Binder mutations against UPF0102 protein DIS77_09290

The target is the UPF0102 protein DIS77_09290 from Rothia.

Target sequence: MSRTLTDTTPTQVGRWGEDIALTILRCNSYAMLERNWRPHTEPGSEPIRGEIDLVMIDPEMNLVFVEVKTRSSELFGHPLEAISRDKSRKLRALAYAWSRSHDTQDYRSMRIDAVSICGKPQHFTFEHLTGVA

Starting minibinder: PRKVNAQQALEEILRVQREIQKEFGKRVRIIAEATKKQSTADVYASPEVAEKVQAVANAFKVRKNLPITYKATLLSKKRARVHIVLPPVPASEV

Predicted starting complex, target first:
């Protein structure tokens, strides 16, 4: 028996939100390079924890690392919350790790964006903030 | 006016939202909404910027020949909202 996506675990909600965020970005002429990327931990090195939700190229050839925030329940009147200093530092470390493991010479610059998705597949709101970290 | 299905309505709302965001930058905040019945964008800005946003929405509507509607609501002396709507039709009518 199947469950509805809107009544499911945070992992299932997160995956749905990433799919919508990717669709939204592609409609706005972003191209995807990577999804759910985790850095490889080299022997003897302290691991970099976490993952990058989406790595995209925008229409001006900028490299864009996208954090996707998904909520299945409604939060009245609340805007997309700012990324904490700890999360911002982690995202920058992940973005740097990605950049060192890929050829980036053709991109104009790099930035970190946030996309907030709230609701369910058939009825959602979204907000895309650029340069949040 | 051009008829669009639900997916196309969402895509066109995303495009007009992008044009508005690109032109006005941080002077606007845009929250888009998608349902099976319609796609919308709410643009929050100063009243002066909201008038210009309506001009952009109108130019987009005319250029794309879309049944977009828009309405500005004054929230305070310094704040306004432009509500932009594109209602879809069933896919069989596109």

Every structure and binding outcome here is a prediction, with no experimental measurement behind it.

1. Q: What does Glu33Ile do in the binder's first strand? A: It is predicted to weaken binding greatly. Glu33 hydrogen-bonds to target His123 and rests against it and Thr125. Isoleucine cannot make that side-chain bond, which may be why the candidate has no reliable placement on the target. The starting design remains the parent.

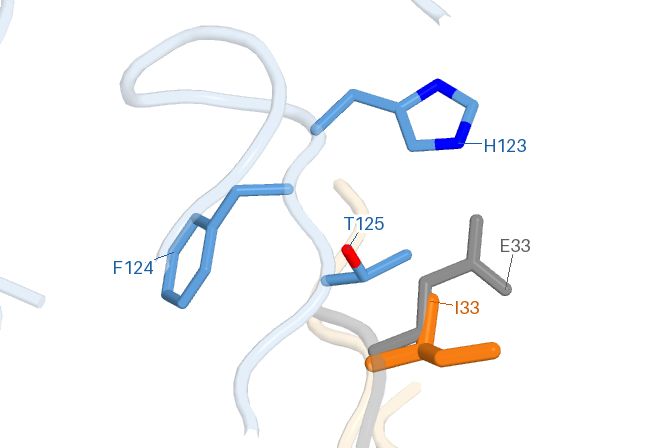
Glu33Ile beside target His123, Phe124 and Thr125, with the old side chain gray, the new one orange and target residues blue. Here and below, any dashes link polar atoms that lie close in one sampled model; the discussion ignores those that don't recur across predictions.

2. Q: And Leu14Ala, in the binder's first helix? A: Predicted affinity increases sharply. Leu14 lies against target Ile24, Cys27 and Phe126, whereas Ala14 makes a backbone hydrogen bond to target Asn28. Binder Leu10 now reaches target Phe124 and Phe126, and binder Arg15 hydrogen-bonds to the backbone of target Cys27. The smaller side chain probably lets the helix settle closer. This candidate becomes the parent.

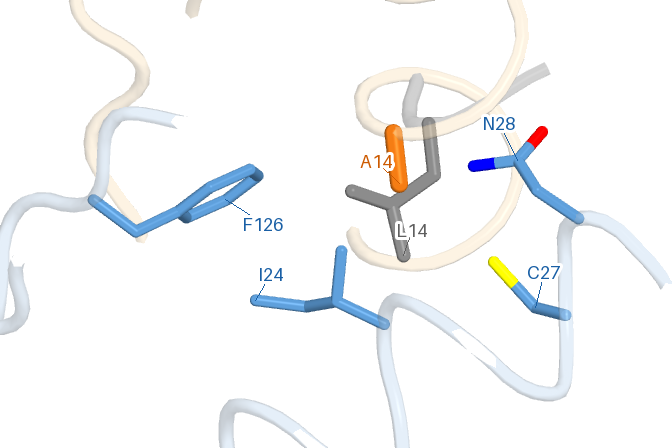
Leu14Ala with target Ile24, Cys27, Asn28 and Phe126.

3. Q: How do Glu11Ala and Lys22Arg fare together on that helix? A: The modelled interaction gets weaker, so the parent stays. Position 11 still touches target Cys27, and arginine keeps lysine's salt bridge to target Glu60. These contacts do not explain the loss, and neither mutation can be singled out.

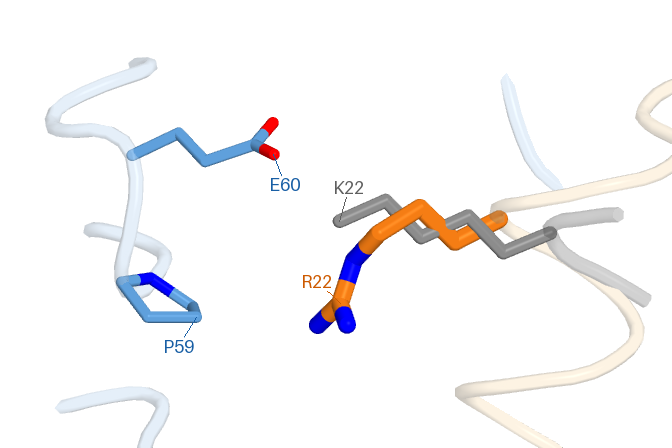
Lys22Arg near target Pro59 and Glu60.

4. Q: What follows from Arg18Thr in the helix with Ile31Glu in the strand? A: The pair is predicted to be very harmful and is dropped. In the parent, Arg18 leans on target Asn28 and Ile31 on target Gly77; the candidate has no dependable bound arrangement. Putting a charge at a nonpolar contact may be costly, though the two effects are not separated.

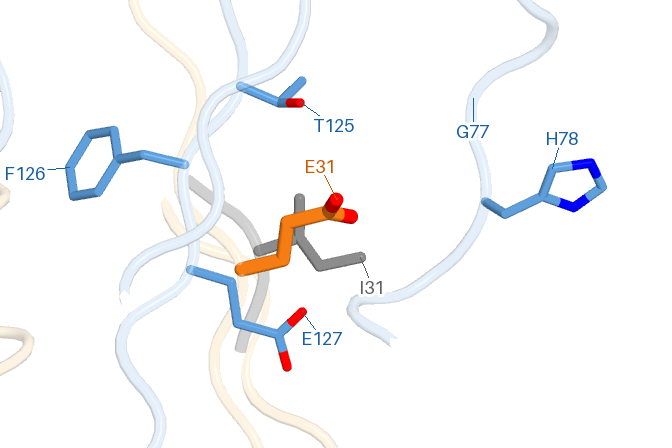
Ile31Glu with target Gly77, His78 and Thr125 to Glu127.

5. Q: Suppose the strand takes Ile30Arg and Thr35Tyr? A: Predicted affinity decreases steeply, and the parent is kept. Ile30 only grazes target Phe126 and Glu127, while Thr35 sits against target His123. Larger side chains might crowd the pairing of binder and target strands, but the candidate's position is too uncertain to show this.

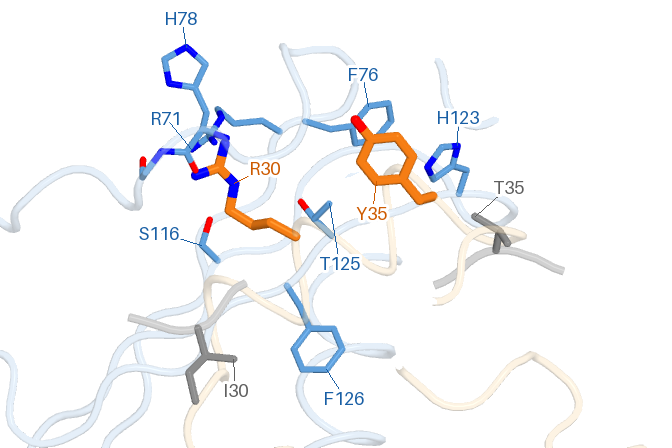
Thr35Tyr and Ile30Arg overlaid on the parent's pose, with target residues including His78, Pro79, His123 and Phe126.

6. Q: What about Ala14Glu and Arg18Tyr, both in the helix? A: They are predicted to impair binding severely and are set aside. Both parent residues contact target Asn28, and no trustworthy complex emerges once they are replaced. A longer, charged residue at position 14 plausibly undoes alanine's close fit, although the tyrosine could also contribute.

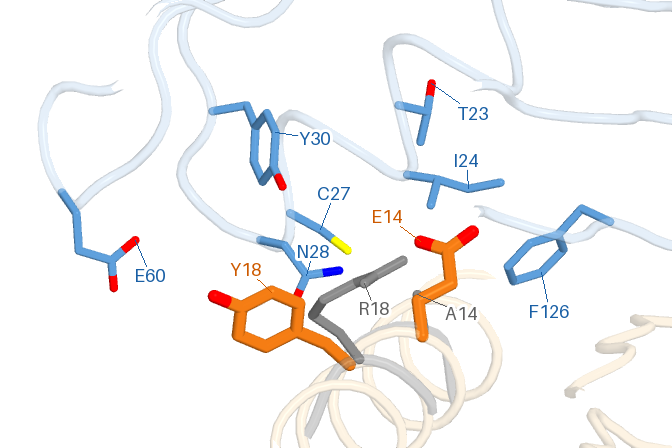
Arg18Tyr and Ala14Glu overlaid on the parent's pose, near target Ile24, Cys27, Asn28 and Phe126.

7. Q: Where does Leu10Ala in the helix, with Ile30Met in the strand, lead? A: The modelled interaction gets much weaker, and neither is kept. Leu10 meets target Phe124 and Phe126, while Ile30 makes only glancing contact. The candidate cannot be placed with confidence, perhaps because alanine is too short to cover those rings; methionine's share is unknown.

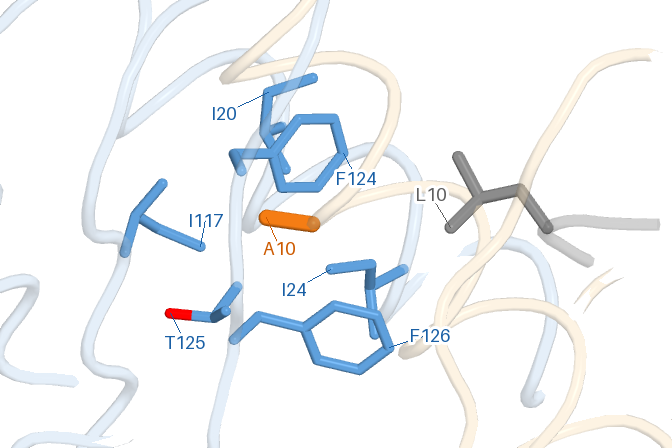
Leu10Ala overlaid on the parent's pose, with target Ile20, Ile24, Phe124 and Phe126.

8. Q: What happens when Glu11Val accompanies Glu33Ile? A: The combination is predicted to weaken binding greatly, leaving the parent in place. Glu11 touches target Cys27 and Glu33 hydrogen-bonds to target His123, but the candidate's contacts are unresolved. Glu33Ile alone has a similar effect on the starting design, so it may suffice here.

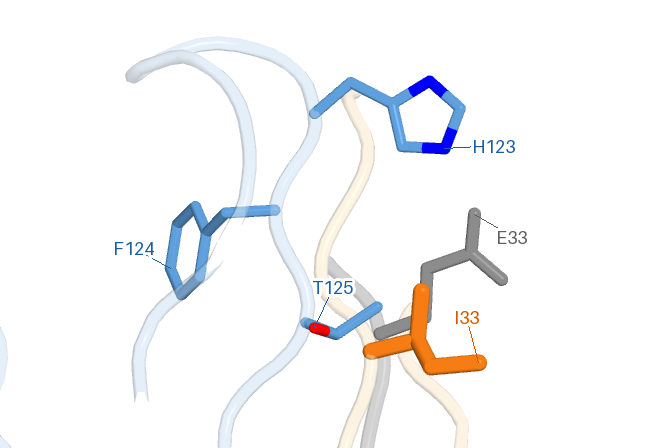
Glu33Ile with target His123, Phe124 and Thr125.

9. Q: How does Ala41Leu, in the binder's second strand, turn out? A: It is predicted to be very harmful and is discarded. Neither residue holds a consistent contact with the target, so the interface offers no explanation. The extra bulk may disturb the binder's own fold.

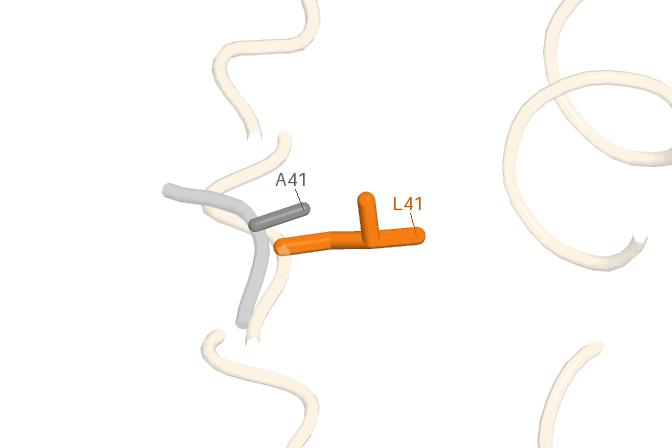
Ala41Leu, with no target residue close enough to draw.

10. Q: What comes of Leu10Phe in the helix plus Ala32Gly in the strand? A: Together they are predicted to strengthen binding, and both enter the parent. Phe10 keeps leucine's contacts with target Phe124 and Phe126 and adds target Ile20, Thr23 and Ile24. Gly32 gives up alanine's packing against target Phe126 but retains the backbone hydrogen bond to it. The broad ring seems to suit this largely hydrophobic patch, and glycine may make room, but neither mutation is tested alone.

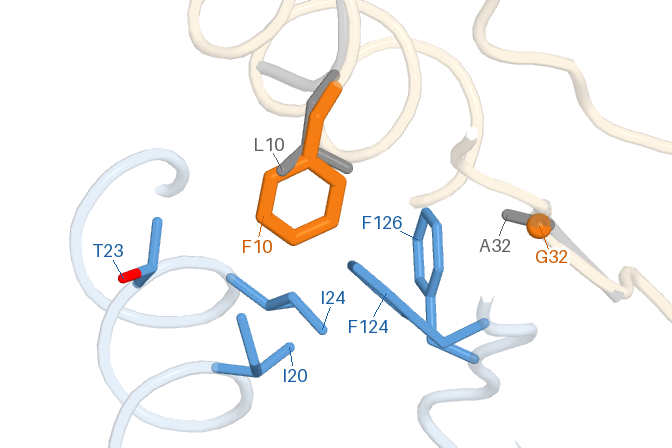
Leu10Phe and Ala32Gly with target Ile20, Thr23, Ile24, Phe124 and Phe126.

11. Q: What do two tyrosines, Arg15Tyr and Glu33Tyr, bring? A: Predicted affinity decreases a great deal, and the parent stands. Arg15 touches target Cys27 and hydrogen-bonds to its backbone, whereas Tyr15 merely brushes target Asn28. Tyr33 lies on target Phe124, without glutamate's contacts to His123 and Thr125. As with isoleucine, losing the histidine hydrogen bond is a likely contributor.

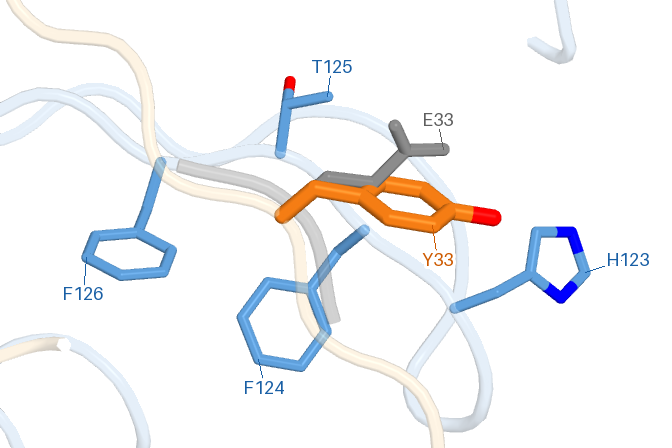
Glu33Tyr alongside target His123 to Phe126.

12. Q: And Glu11Asn in the helix with Arg29Met in the strand? A: The pair is predicted to impair binding heavily and is not adopted. In the parent, Glu11 meets target Cys27 and Arg29 forms a salt bridge with target Glu127. Uncharged methionine cannot keep that bridge, which may help explain why no convincing complex appears, though asparagine may matter too.

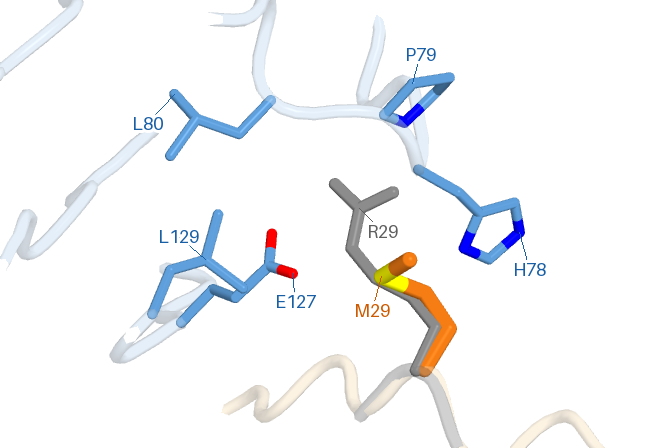
Arg29Met overlaid on the parent's pose, near target Pro79, Leu80 and Glu127.

13. Q: How does the helix respond to Phe10Trp and Ile13Val? A: The modelled interaction gets weaker, so the parent is retained. Trp10 keeps phenylalanine's other partners but loses target Phe126, which position 13 skims both before and after. Binder Arg29 also stops packing against target Glu127. The larger ring may fit less well, although valine's effect is not isolated.

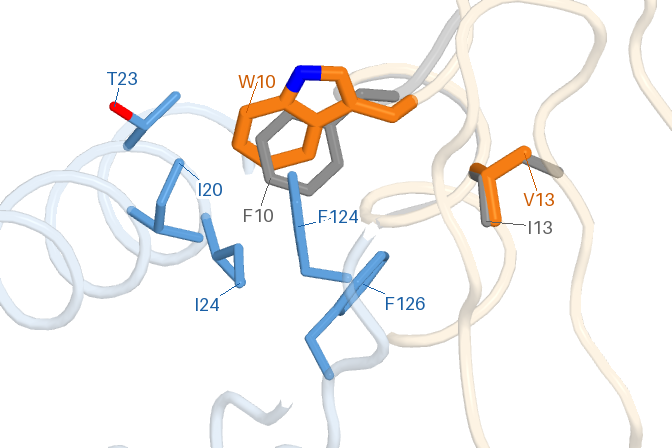
Phe10Trp and Ile13Val with target Ile20, Thr23, Ile24, Phe124 and Phe126.

14. Q: What results from Arg18Gly in the helix and Pro88Ala in a loop? A: They are predicted to improve binding, giving a new parent. In the outgoing parent, Arg18 touches target Asn28 and His128, hydrogen-bonding to the histidine's side chain and backbone. Gly18 scarcely reaches Asn28, and binder Arg15 loses its hydrogen bond to target Cys27. Position 88 has no lasting target contact either way. The contacts do not account for the gain, and the credit belongs to the pair.

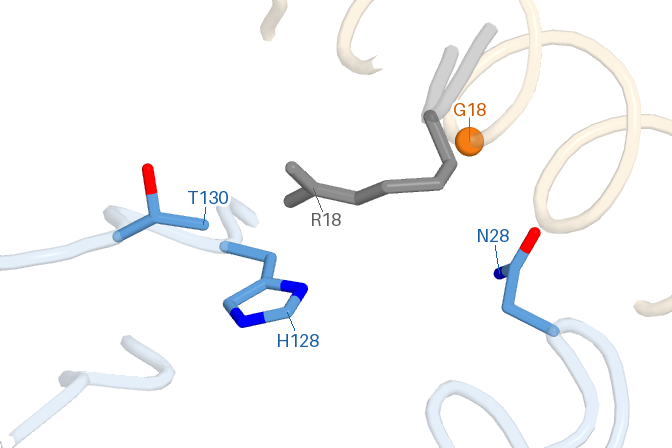
Arg18Gly with target Asn28, His128 and Thr130.

15. Q: What is the effect of Gln7Lys, early in the helix? A: Predicted affinity is about unchanged, and the parent keeps glutamine. Gln7 only brushes target Thr23, and Lys7 finds no regular partner, suggesting that little depends on this contact.

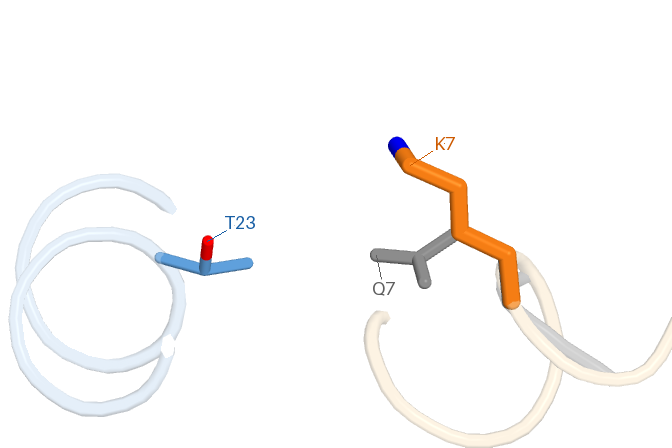
Gln7Lys near target Thr23.

16. Q: What of Glu19Tyr in the helix with Lys36Leu in the loop after the first strand? A: The pair is predicted to be harmless, with no clear gain, and is not carried forward. Either residue at position 19 just grazes target Asn28. Leu36 preserves lysine's contact with target Gln122 and adds a backbone hydrogen bond, while binder Arg29 loses its packing against target Glu127. These changes may offset each other.

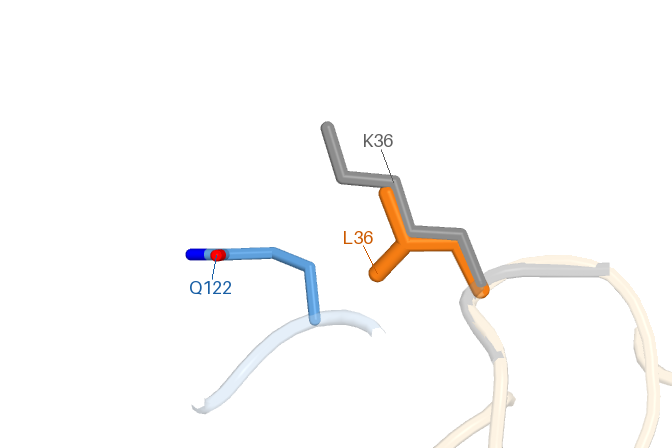
Lys36Leu beside target Gln122.

17. Q: How does a charge reversal in the helix, Arg15Glu, play out? A: The modelled interaction stays about as strong, and the parent is unchanged. Arg15 rests against target Cys27, while Glu15 lightly touches target Cys27 and Asn28. Neither forms a salt bridge with the target, which may be why the sign of the charge matters little.

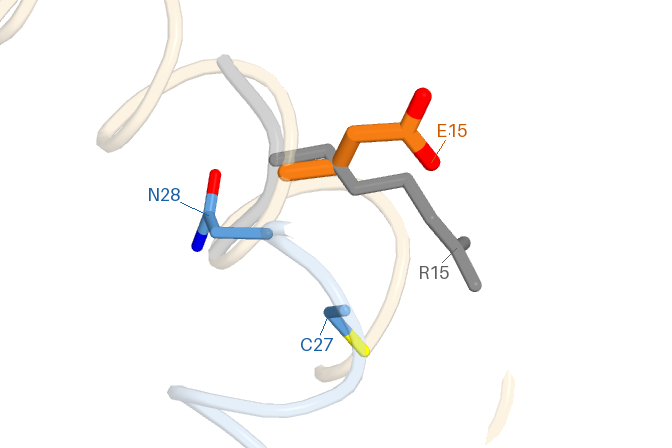
Arg15Glu with target Cys27 and Asn28.

The best design overall is candidate 14, carrying Leu10Phe, Leu14Ala, Arg18Gly, Ala32Gly and Pro88Ala. Its interface is modelled with confidence, and it is predicted to bind far better than the starting design.

Final sequence: PRKVNAQQAFEEIARVQGEIQKEFGKRVRIIGEATKKQSTADVYASPEVAEKVQAVANAFKVRKNLPITYKATLLSKKRARVHIVLPAVPASEV

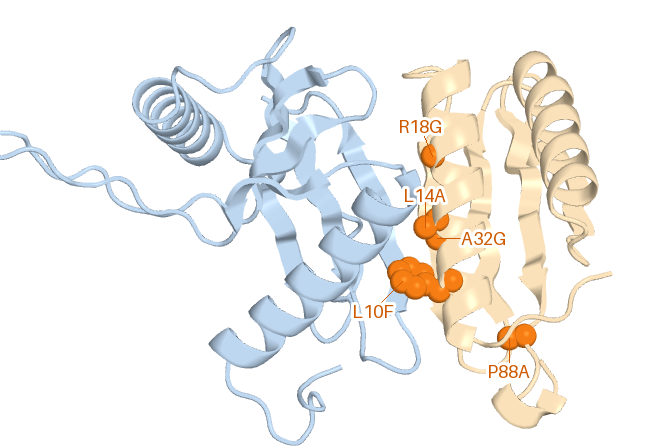
The whole final complex, with the target pale blue, the binder pale orange and side chains that differ from the start as orange spheres.

The predictions favor a binder that covers the target's hydrophobic patch with a helix and pairs with the adjacent target strand. On the helix, they favor phenylalanine at position 10, spanning target Ile20, Thr23, Ile24, Phe124 and Phe126, and a small alanine at position 14, the one gain traced to a single mutation. On the strand, binder Gly32 and Ala34 make backbone hydrogen bonds to target Phe126 and Phe124. Around this core, the favored designs keep binder Glu33 hydrogen-bonded to target His123, and the positive binder residues Lys22 and Arg29 opposite target Glu60 and Glu127.

The predictions argue against leucine at binder positions 14 and 41 and isoleucine at 33. With less certainty, since the mutations come in pairs, they also disfavor alanine or tryptophan at 10, tyrosine at 33, new charges at 14, 30 or 31, and replacing Glu11 or Arg29.